# Reading a nanobody interface on a cupin domain

The target is a cupin type-2 domain-containing protein. The nanobody's site on it spans several β-strands and neighbouring loops.

Target sequence: MPLLNLADLADSLTATWKSRVLGEAGDCNIKVLKMDGQSSPAETHDYNEALIVISGALRLSVQGEEIAVAAGEMYLAPAGVPHAVAAGSHGVLVIVDPVGS

Starting nanobody: EVQLVESGGGLVQPGGSLRLSCAASGFTFDDGDRIHWVRRAPGKGEELVARILVVGFFTYYADSVKGRFTISADISKNTAYLQMNSLRVEDTAVYYCARVSGVYYLGTSRPTAVHWGQGTLVTVSS

A model of the two together, with the target as the first chain:
Amino acid sequence: MPLLNLADLADSLTATWKSRVLGEAGDCNIKVLKMDGQSSPAETHDYNEALIVISGALRLSVQGEEIAVAAGEMYLAPAGVPHAVAAGSHGVLVIVDPVGS
Amino acid sequence: EVQLVESGGGLVQPGGSLRLSCAASGFTFDDGDRIHWVRRAPGKGEELVARILVVGFFTYYADSVKGRFTISADISKNTAYLQMNSLRVEDTAVYYCARVSGVYYLGTSRPTAVHWGQGTLVTVSS
Repeated sequence: MPLLNLADLADSLTATWKSRVLGEAGDCNIKVLKMDGQSSPAETHDYNEALIVISGALRLSVQGEEIAVAAGEMYLAPAGVPHAVAAGSHGVLVIVDPVGS
Repeated sequence: EVQLVESGGGLVQPGGSLRLSCAASGFTFDDGDRIHWVRRAPGKGEELVARILVVGFFTYYADSVKGRFTISADISKNTAYLQMNSLRVEDTAVYYCARVSGVYYLGTSRPTAVHWGQGTLVTVSS
């Protein structure tokens, strides 16, 4: 069924910080994950991605600056710019990124 | 143990048809999993031929096979298929299926698991 409840889907996930592919739009994945307060090392990608907060907040560290992405906000992560998950995130995140290899 | 086993390859004349199967064991296809068919001709690199997102029927085909090949999945049989029609000599290759988990780590385009079959040979020749 193409109508999807993102909160319910996120609640069904068994792990935090692992996304599940829900579908495609053009050449992009649409994925959902649930967040917790753990941090991660910086990552850099050769592609753009969108990080869309459905509920809670995503805490990011970008070039030494902490950014809080609140529910109803999106961070557009540009190709080539390092970003890391900082401590203190929670809630539900949607990711749009390229269908990769 | 996760395994993918391809079958259905063989020798066929140009214009003929074959149906390849990719049977999974050790896991079941899940929402968000993708199945890829990739081929490698002698002396050439790998070419992604077709891809399907198991749920929702999202598909991709290489331009070289559009209109001739059809990818499908039967979740109840834990099997994906590649129907190959109007075969040409240039379709001669070893065909591999791959399962790409629909679960990804944050900040990467890399899935948590990718599994490959051993391949099945398709020879298109007079």

All structures and changes in binding here come from computation, not experiment. Numbering runs sequentially along each chain, without an antibody scheme. Each step mutates the incumbent, the best nanobody so far, and mutations carry forward only where stated.

## CDR3 and the contacts around target Glu24

Step 1. In CDR3, Ser109 rests against target Tyr47 and makes a backbone hydrogen bond to it. What does valine in place of Ser109 do?

Result: The modelled interface deteriorates sharply, and no reliable pose emerges. A branched side chain may crowd this part of the loop.

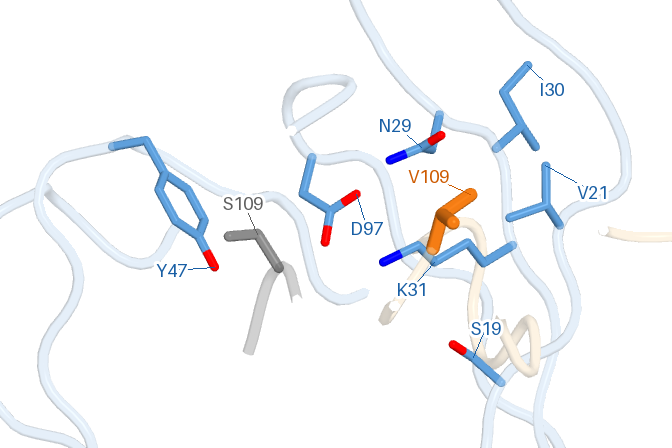
Valine (orange) in place of Ser109 (gray), overlaid on the earlier pose, with target residues including Lys31 and Tyr47 in blue. Throughout, dashed lines are the polar contacts of just the one model drawn; a bond that most other predictions lack is treated as absent in the text.

Step 2. Arg34 in CDR1 forms a salt bridge with target Glu24, hydrogen-bonds to target Asn29 and touches target Val99. Phe58 in CDR2 also leans on that glutamate. How do tyrosine in place of Arg34 and methionine in place of Phe58 fare?

Result: The pair is far inferior by the score, with no dependable pose. Losing the charge pair is a plausible cause, though either mutation could contribute.

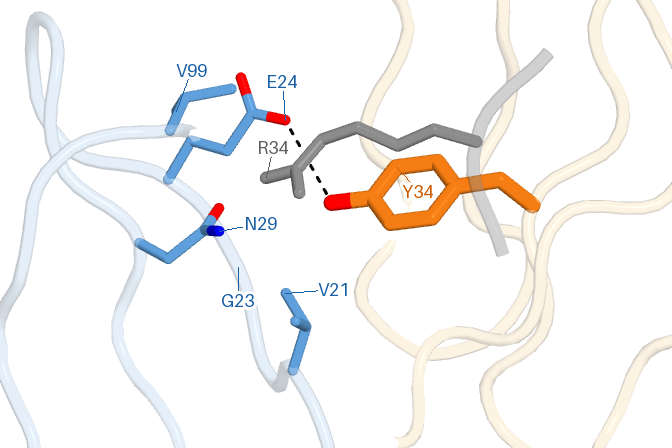
Tyrosine in place of Arg34, near target Glu24, Asn29 and Val99.

Step 3. Tyr104 in CDR3 pairs its backbone with that of target Ser19 and lies against target Val21 and Lys31. What follows from arginine in place of Tyr104, plus leucine in place of the salt-bridging Arg34?

Result: Together they are predicted to be very harmful, and the binder's placement becomes uncertain. Leucine cannot form a salt bridge, and the new arginine may repel target Lys31.

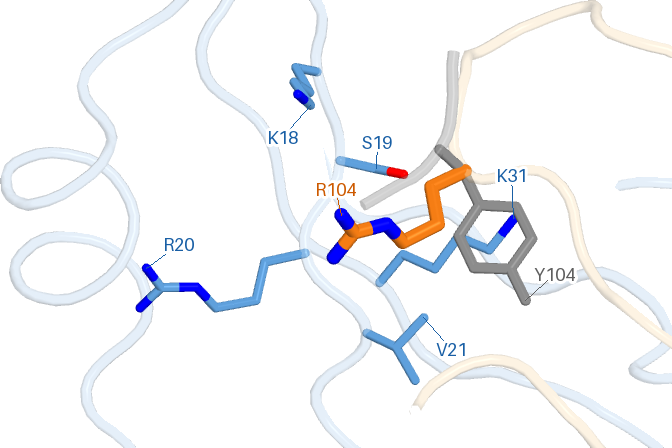
Arginine in place of Tyr104, near target Ser19, Val21 and Lys31.

Step 4. Val103 in CDR3 touches target Lys18. What about serine in place of Val103, with glutamine in place of Arg34 beside target Glu24?

Result: This variant is greatly inferior by the score and lacks a trustworthy pose. Glutamine offers hydrogen bonds but no charge, and serine offers less nonpolar surface. Either loss may matter.

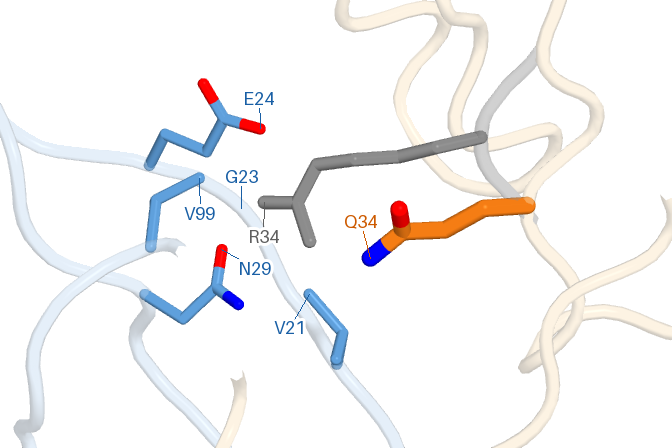
Glutamine in place of Arg34, near target Glu24 and Asn29.

Step 5. Leu53 in CDR2 sits against target Val21 and Gly23. How does tryptophan in place of Leu53 fare alongside tyrosine in place of Arg34, the partner of target Glu24?

Result: The modelled interface deteriorates severely, leaving no credible pose. Two bulky rings may fit poorly against this strand, and the arginine's charge is gone.

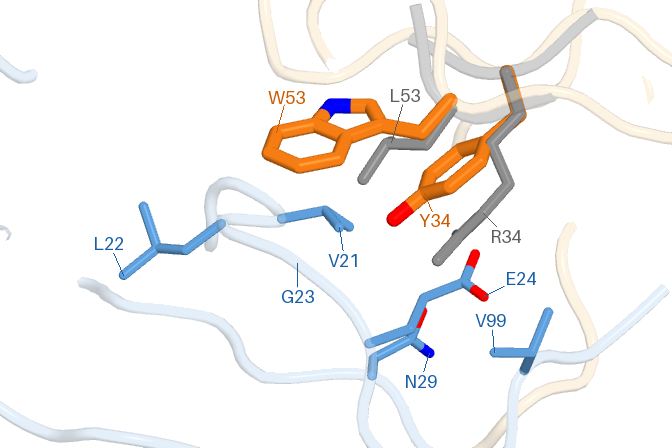
Tyrosine in place of Arg34 and tryptophan in place of Leu53, overlaid on the earlier pose near target Val21, Gly23 and Glu24.

Step 6. Gly107 in CDR3 makes a backbone hydrogen bond to target His45. What happens with glutamine in place of Gly107 and valine in place of the salt-bridging Arg34?

Result: The combination is predicted to be highly harmful. No firm pose remains to interpret, but the missing charge or a crowded loop could be responsible.

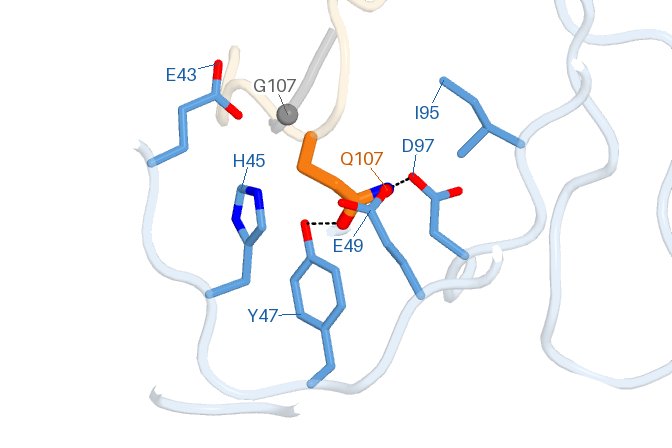
Glutamine in place of Gly107, near target Glu43, His45 and Tyr47.

Step 7. Binder Phe58 contacts target Glu24, and binder Ser109 contacts target Tyr47. What comes of tyrosine in place of Phe58 and tryptophan in place of Ser109?

Result: By the score, the variant is far inferior, and its placement is unresolved. Crowding at binder position 109 would fit step 1, although the added hydroxyl at 58 may contribute.

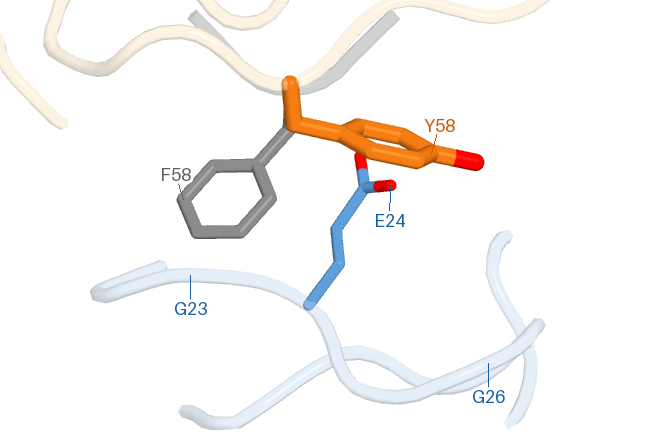
Tyrosine in place of Phe58, overlaid on the earlier pose near target Gly23, Glu24 and Gly26.

Step 8. Leu106 in CDR3 pairs backbones with target Trp17 and touches both it and target Val85. What about phenylalanine in place of Leu106, with glycine in place of Ser109 beside target Tyr47?

Result: The modelled interface improves greatly, and both mutations enter the incumbent. Phe106 keeps the old contacts and also reaches target Leu33, Leu51 and Ile95, while Gly109 only grazes target His45 and Tyr47. The ring probably fills a hydrophobic pocket and glycine may ease the loop's fit, but their contributions cannot be separated.

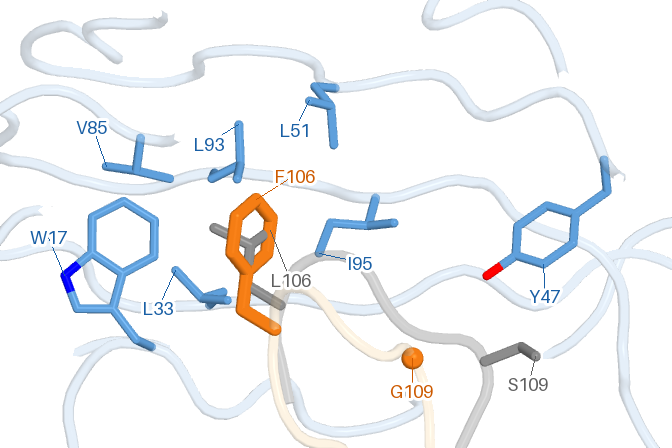
Phenylalanine in place of Leu106 and glycine in place of Ser109, with target Trp17, Leu33, Tyr47, Leu51 and Ile95.

## CDR1 along the target strand

Step 9. Binder Arg34 engages target Glu24, Asn29 and Val99. What does serine in place of Arg34 do alone?

Result: It is predicted to be very harmful, with no convincing pose. This isolated change suggests that arginine's reach and charge matter, consistent with the earlier paired replacements.

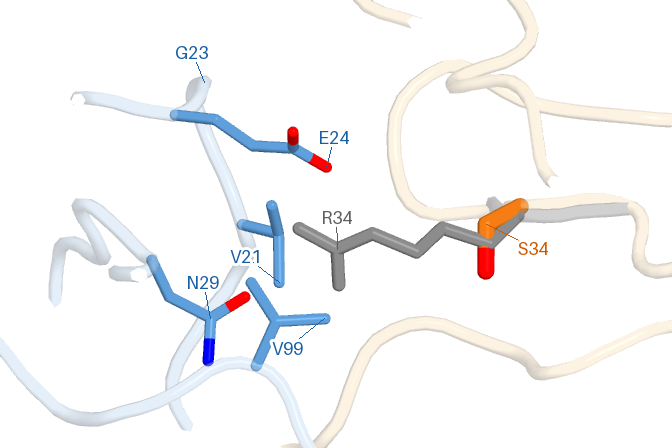
Serine in place of Arg34, overlaid on the earlier pose near target Glu24, Asn29 and Val99.

Step 10. Gly32 in CDR1 just brushes target Val21. How does leucine in place of Gly32 compare?

Result: It is inferior by the score. Leucine gains contact with target Arg20, so the contacts alone do not explain the decline. Its bulk may strain the loop.

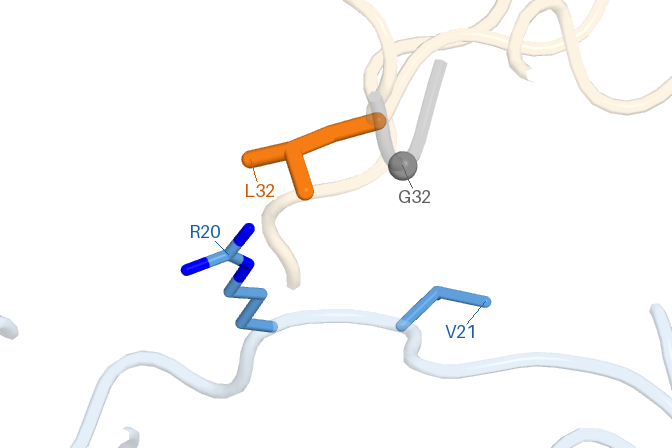
Leucine in place of Gly32, beside target Arg20 and Val21.

## The CDR3 backbone and tip

Step 11. Binder Tyr104 lies over target Val21 and Lys31, its backbone bonded to target Ser19. What is the effect of aspartate in place of Tyr104?

Result: The modelled interface deteriorates drastically, and the binder cannot be placed reliably. A negative charge near the lysine apparently cannot substitute for the ring's broad packing surface.

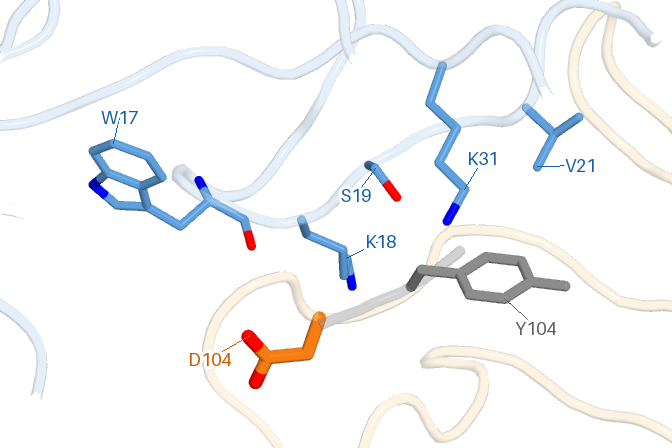
Aspartate in place of Tyr104, near target Ser19, Val21 and Lys31.

Step 12. Binder Val103 meets target Lys18, and binder Gly107 bonds to target His45. How do glutamine in place of Val103 and asparagine in place of Gly107 fare?

Result: The pair is predicted to be harmful. Both contacts persist, and Asn107 adds hydrogen bonds to target His45 and His83, but binder Phe106 loses touch with target Leu51. The new bonds may come at the cost of pocket packing.

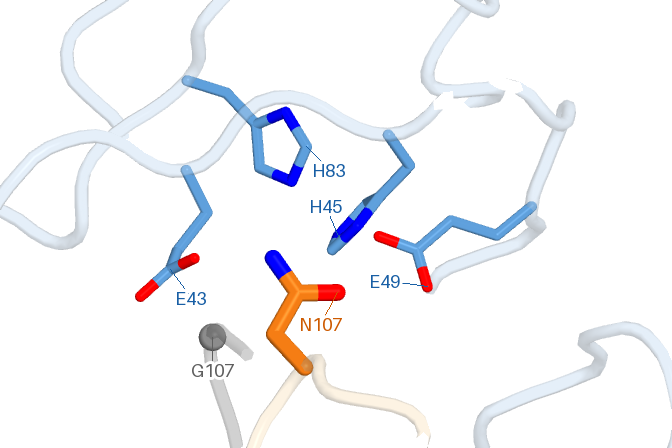
Asparagine in place of Gly107, near target His45 and His83.

Step 13. Thr108 in CDR3 skims target Glu43, His45 and Tyr47. What does asparagine in place of Thr108 do?

Result: It is predicted to be harmless but brings no clear gain, so the incumbent stays. Asn108 makes only glancing contacts, and binder Gly107 loses its bond to target His45, which suggests that bond contributes little.

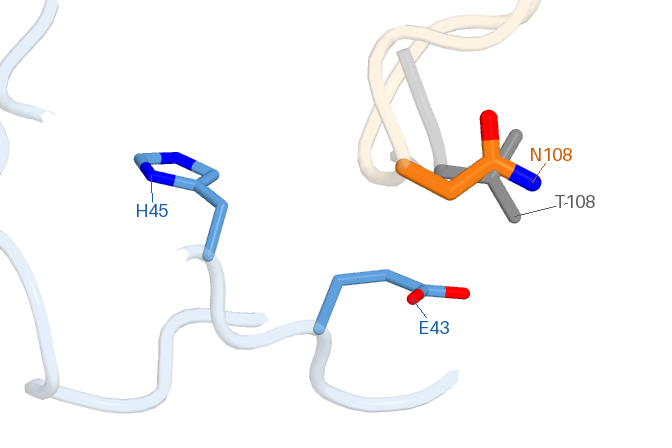
Asparagine in place of Thr108, near target Glu43 and His45.

Step 14. Gly102 in CDR3 shares a backbone hydrogen bond with target Val21. What follows from tryptophan in place of Gly102?

Result: The variant is far inferior by the score. The pose shifts, the bond disappears, and Trp102 meets target Gly100. Binder Tyr105 and Phe106 find some new partners, but Val103 and Tyr105 leave target Lys18, and Phe106 leaves target Leu33. The original pose probably has no room for tryptophan.

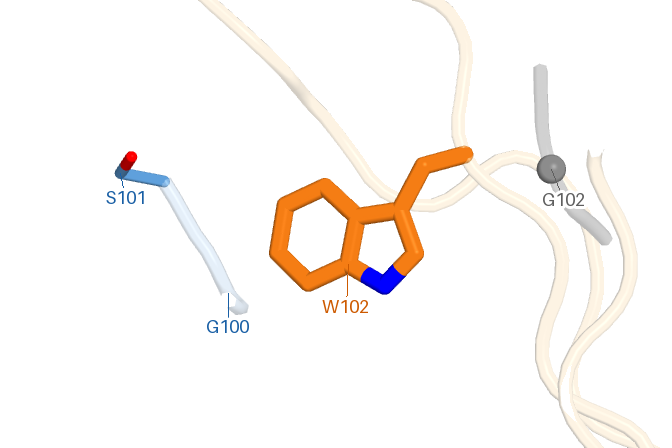
Tryptophan in place of Gly102, with the old binder overlaid on the new pose near target Gly100 and Ser101.

## The loops around target Arg20 and Val21

Step 15. Binder Gly32 has only slight contact with target Val21. How does alanine in place of Gly32 compare?

Result: It is predicted to be helpful and joins the incumbent. Ala32 nestles against target Arg20, and binder Asp30 regains the salt bridge to that arginine seen in the starting design. A methyl group seems to fit where leucine is too large.

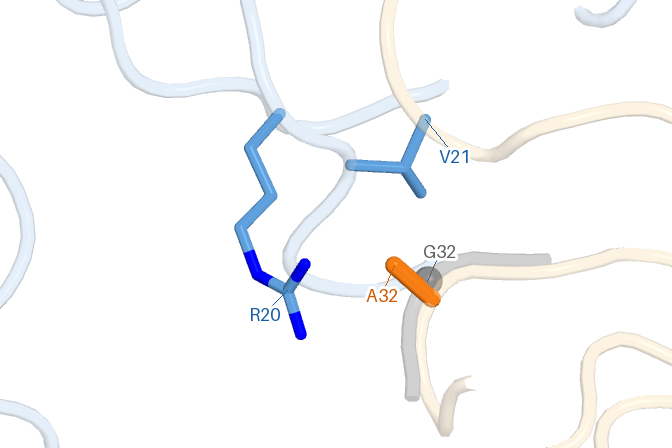
Alanine in place of Gly32, beside target Arg20 and Val21.

Step 16. Val54 and Phe57 in CDR2 have no lasting contact with the target. What comes of leucine in place of Val54 and glycine in place of Phe57?

Result: The pair is superior by the score and is carried forward. Neither new residue steadily touches the target, so contacts do not explain the gain.

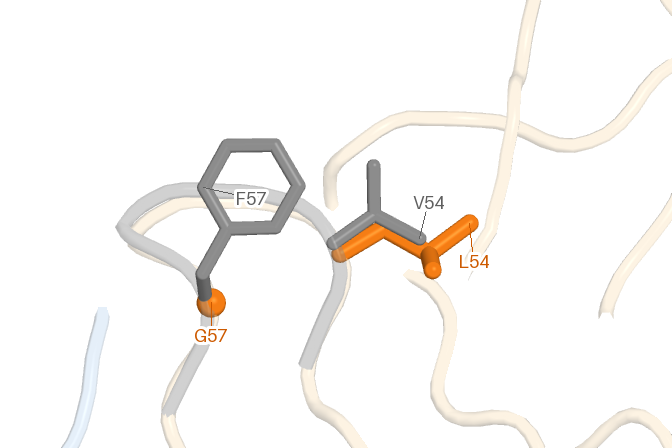
Leucine in place of Val54 and glycine in place of Phe57, with no target residue close enough to draw.

Step 17. Binder Leu53 now lies along target Val21, Gly23 and Glu24, while binder Tyr104 still engages target Ser19, Val21 and Lys31. What about tryptophan in place of Leu53 and histidine in place of Tyr104?

Result: The modelled interface deteriorates steeply, with no reliable pose. Tryptophan may crowd the strand, histidine may pack less well, or both.

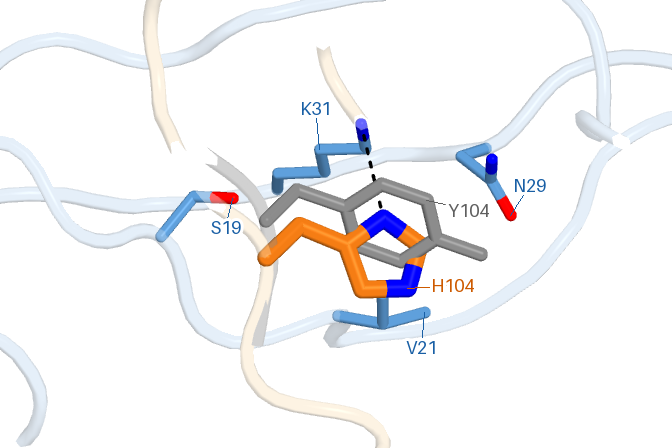
Histidine in place of Tyr104, near target Ser19, Val21 and Lys31.

## The whole interface

The best design carries Ala32, Leu54, Gly57, Phe106 and Gly109. It is far superior to the start by the score, and its interface is predicted with confidence.

Final nanobody: EVQLVESGGGLVQPGGSLRLSCAASGFTFDDADRIHWVRRAPGKGEELVARILLVGGFTYYADSVKGRFTISADISKNTAYLQMNSLRVEDTAVYYCARVSGVYYFGTGRPTAVHWGQGTLVTVSS

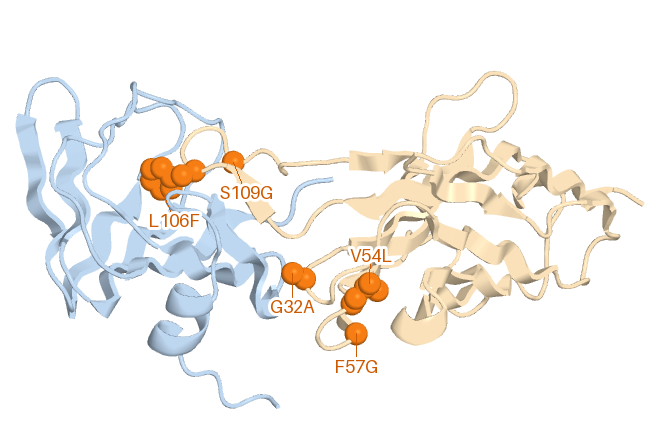
The final complex, with the target pale blue, the binder pale orange and side chains that differ from the start as orange spheres.

The predictions favor a CDR3 whose backbone at positions 102, 104 and 106 pairs with target Val21, Ser19 and Trp17. They prefer glycine at 102, tyrosine at 104, and a pocket-filling phenylalanine at 106 together with glycine at 109. In CDR1, they favor arginine at 34 facing target Glu24, with Asp30, Asp31 and a small alanine at 32 around target Arg20. In CDR2, the favored design keeps Leu53 and Phe58 against the target strand and pairs Leu54 with Gly57.

They argue against removing the binder's charge at 34, trading its ring at 104 for a charged group, or adding large or branched side chains at 32, 102 or 109. Extra hydrogen bonds at the CDR3 tip appear not to be worth any disturbance to the hydrophobic pocket.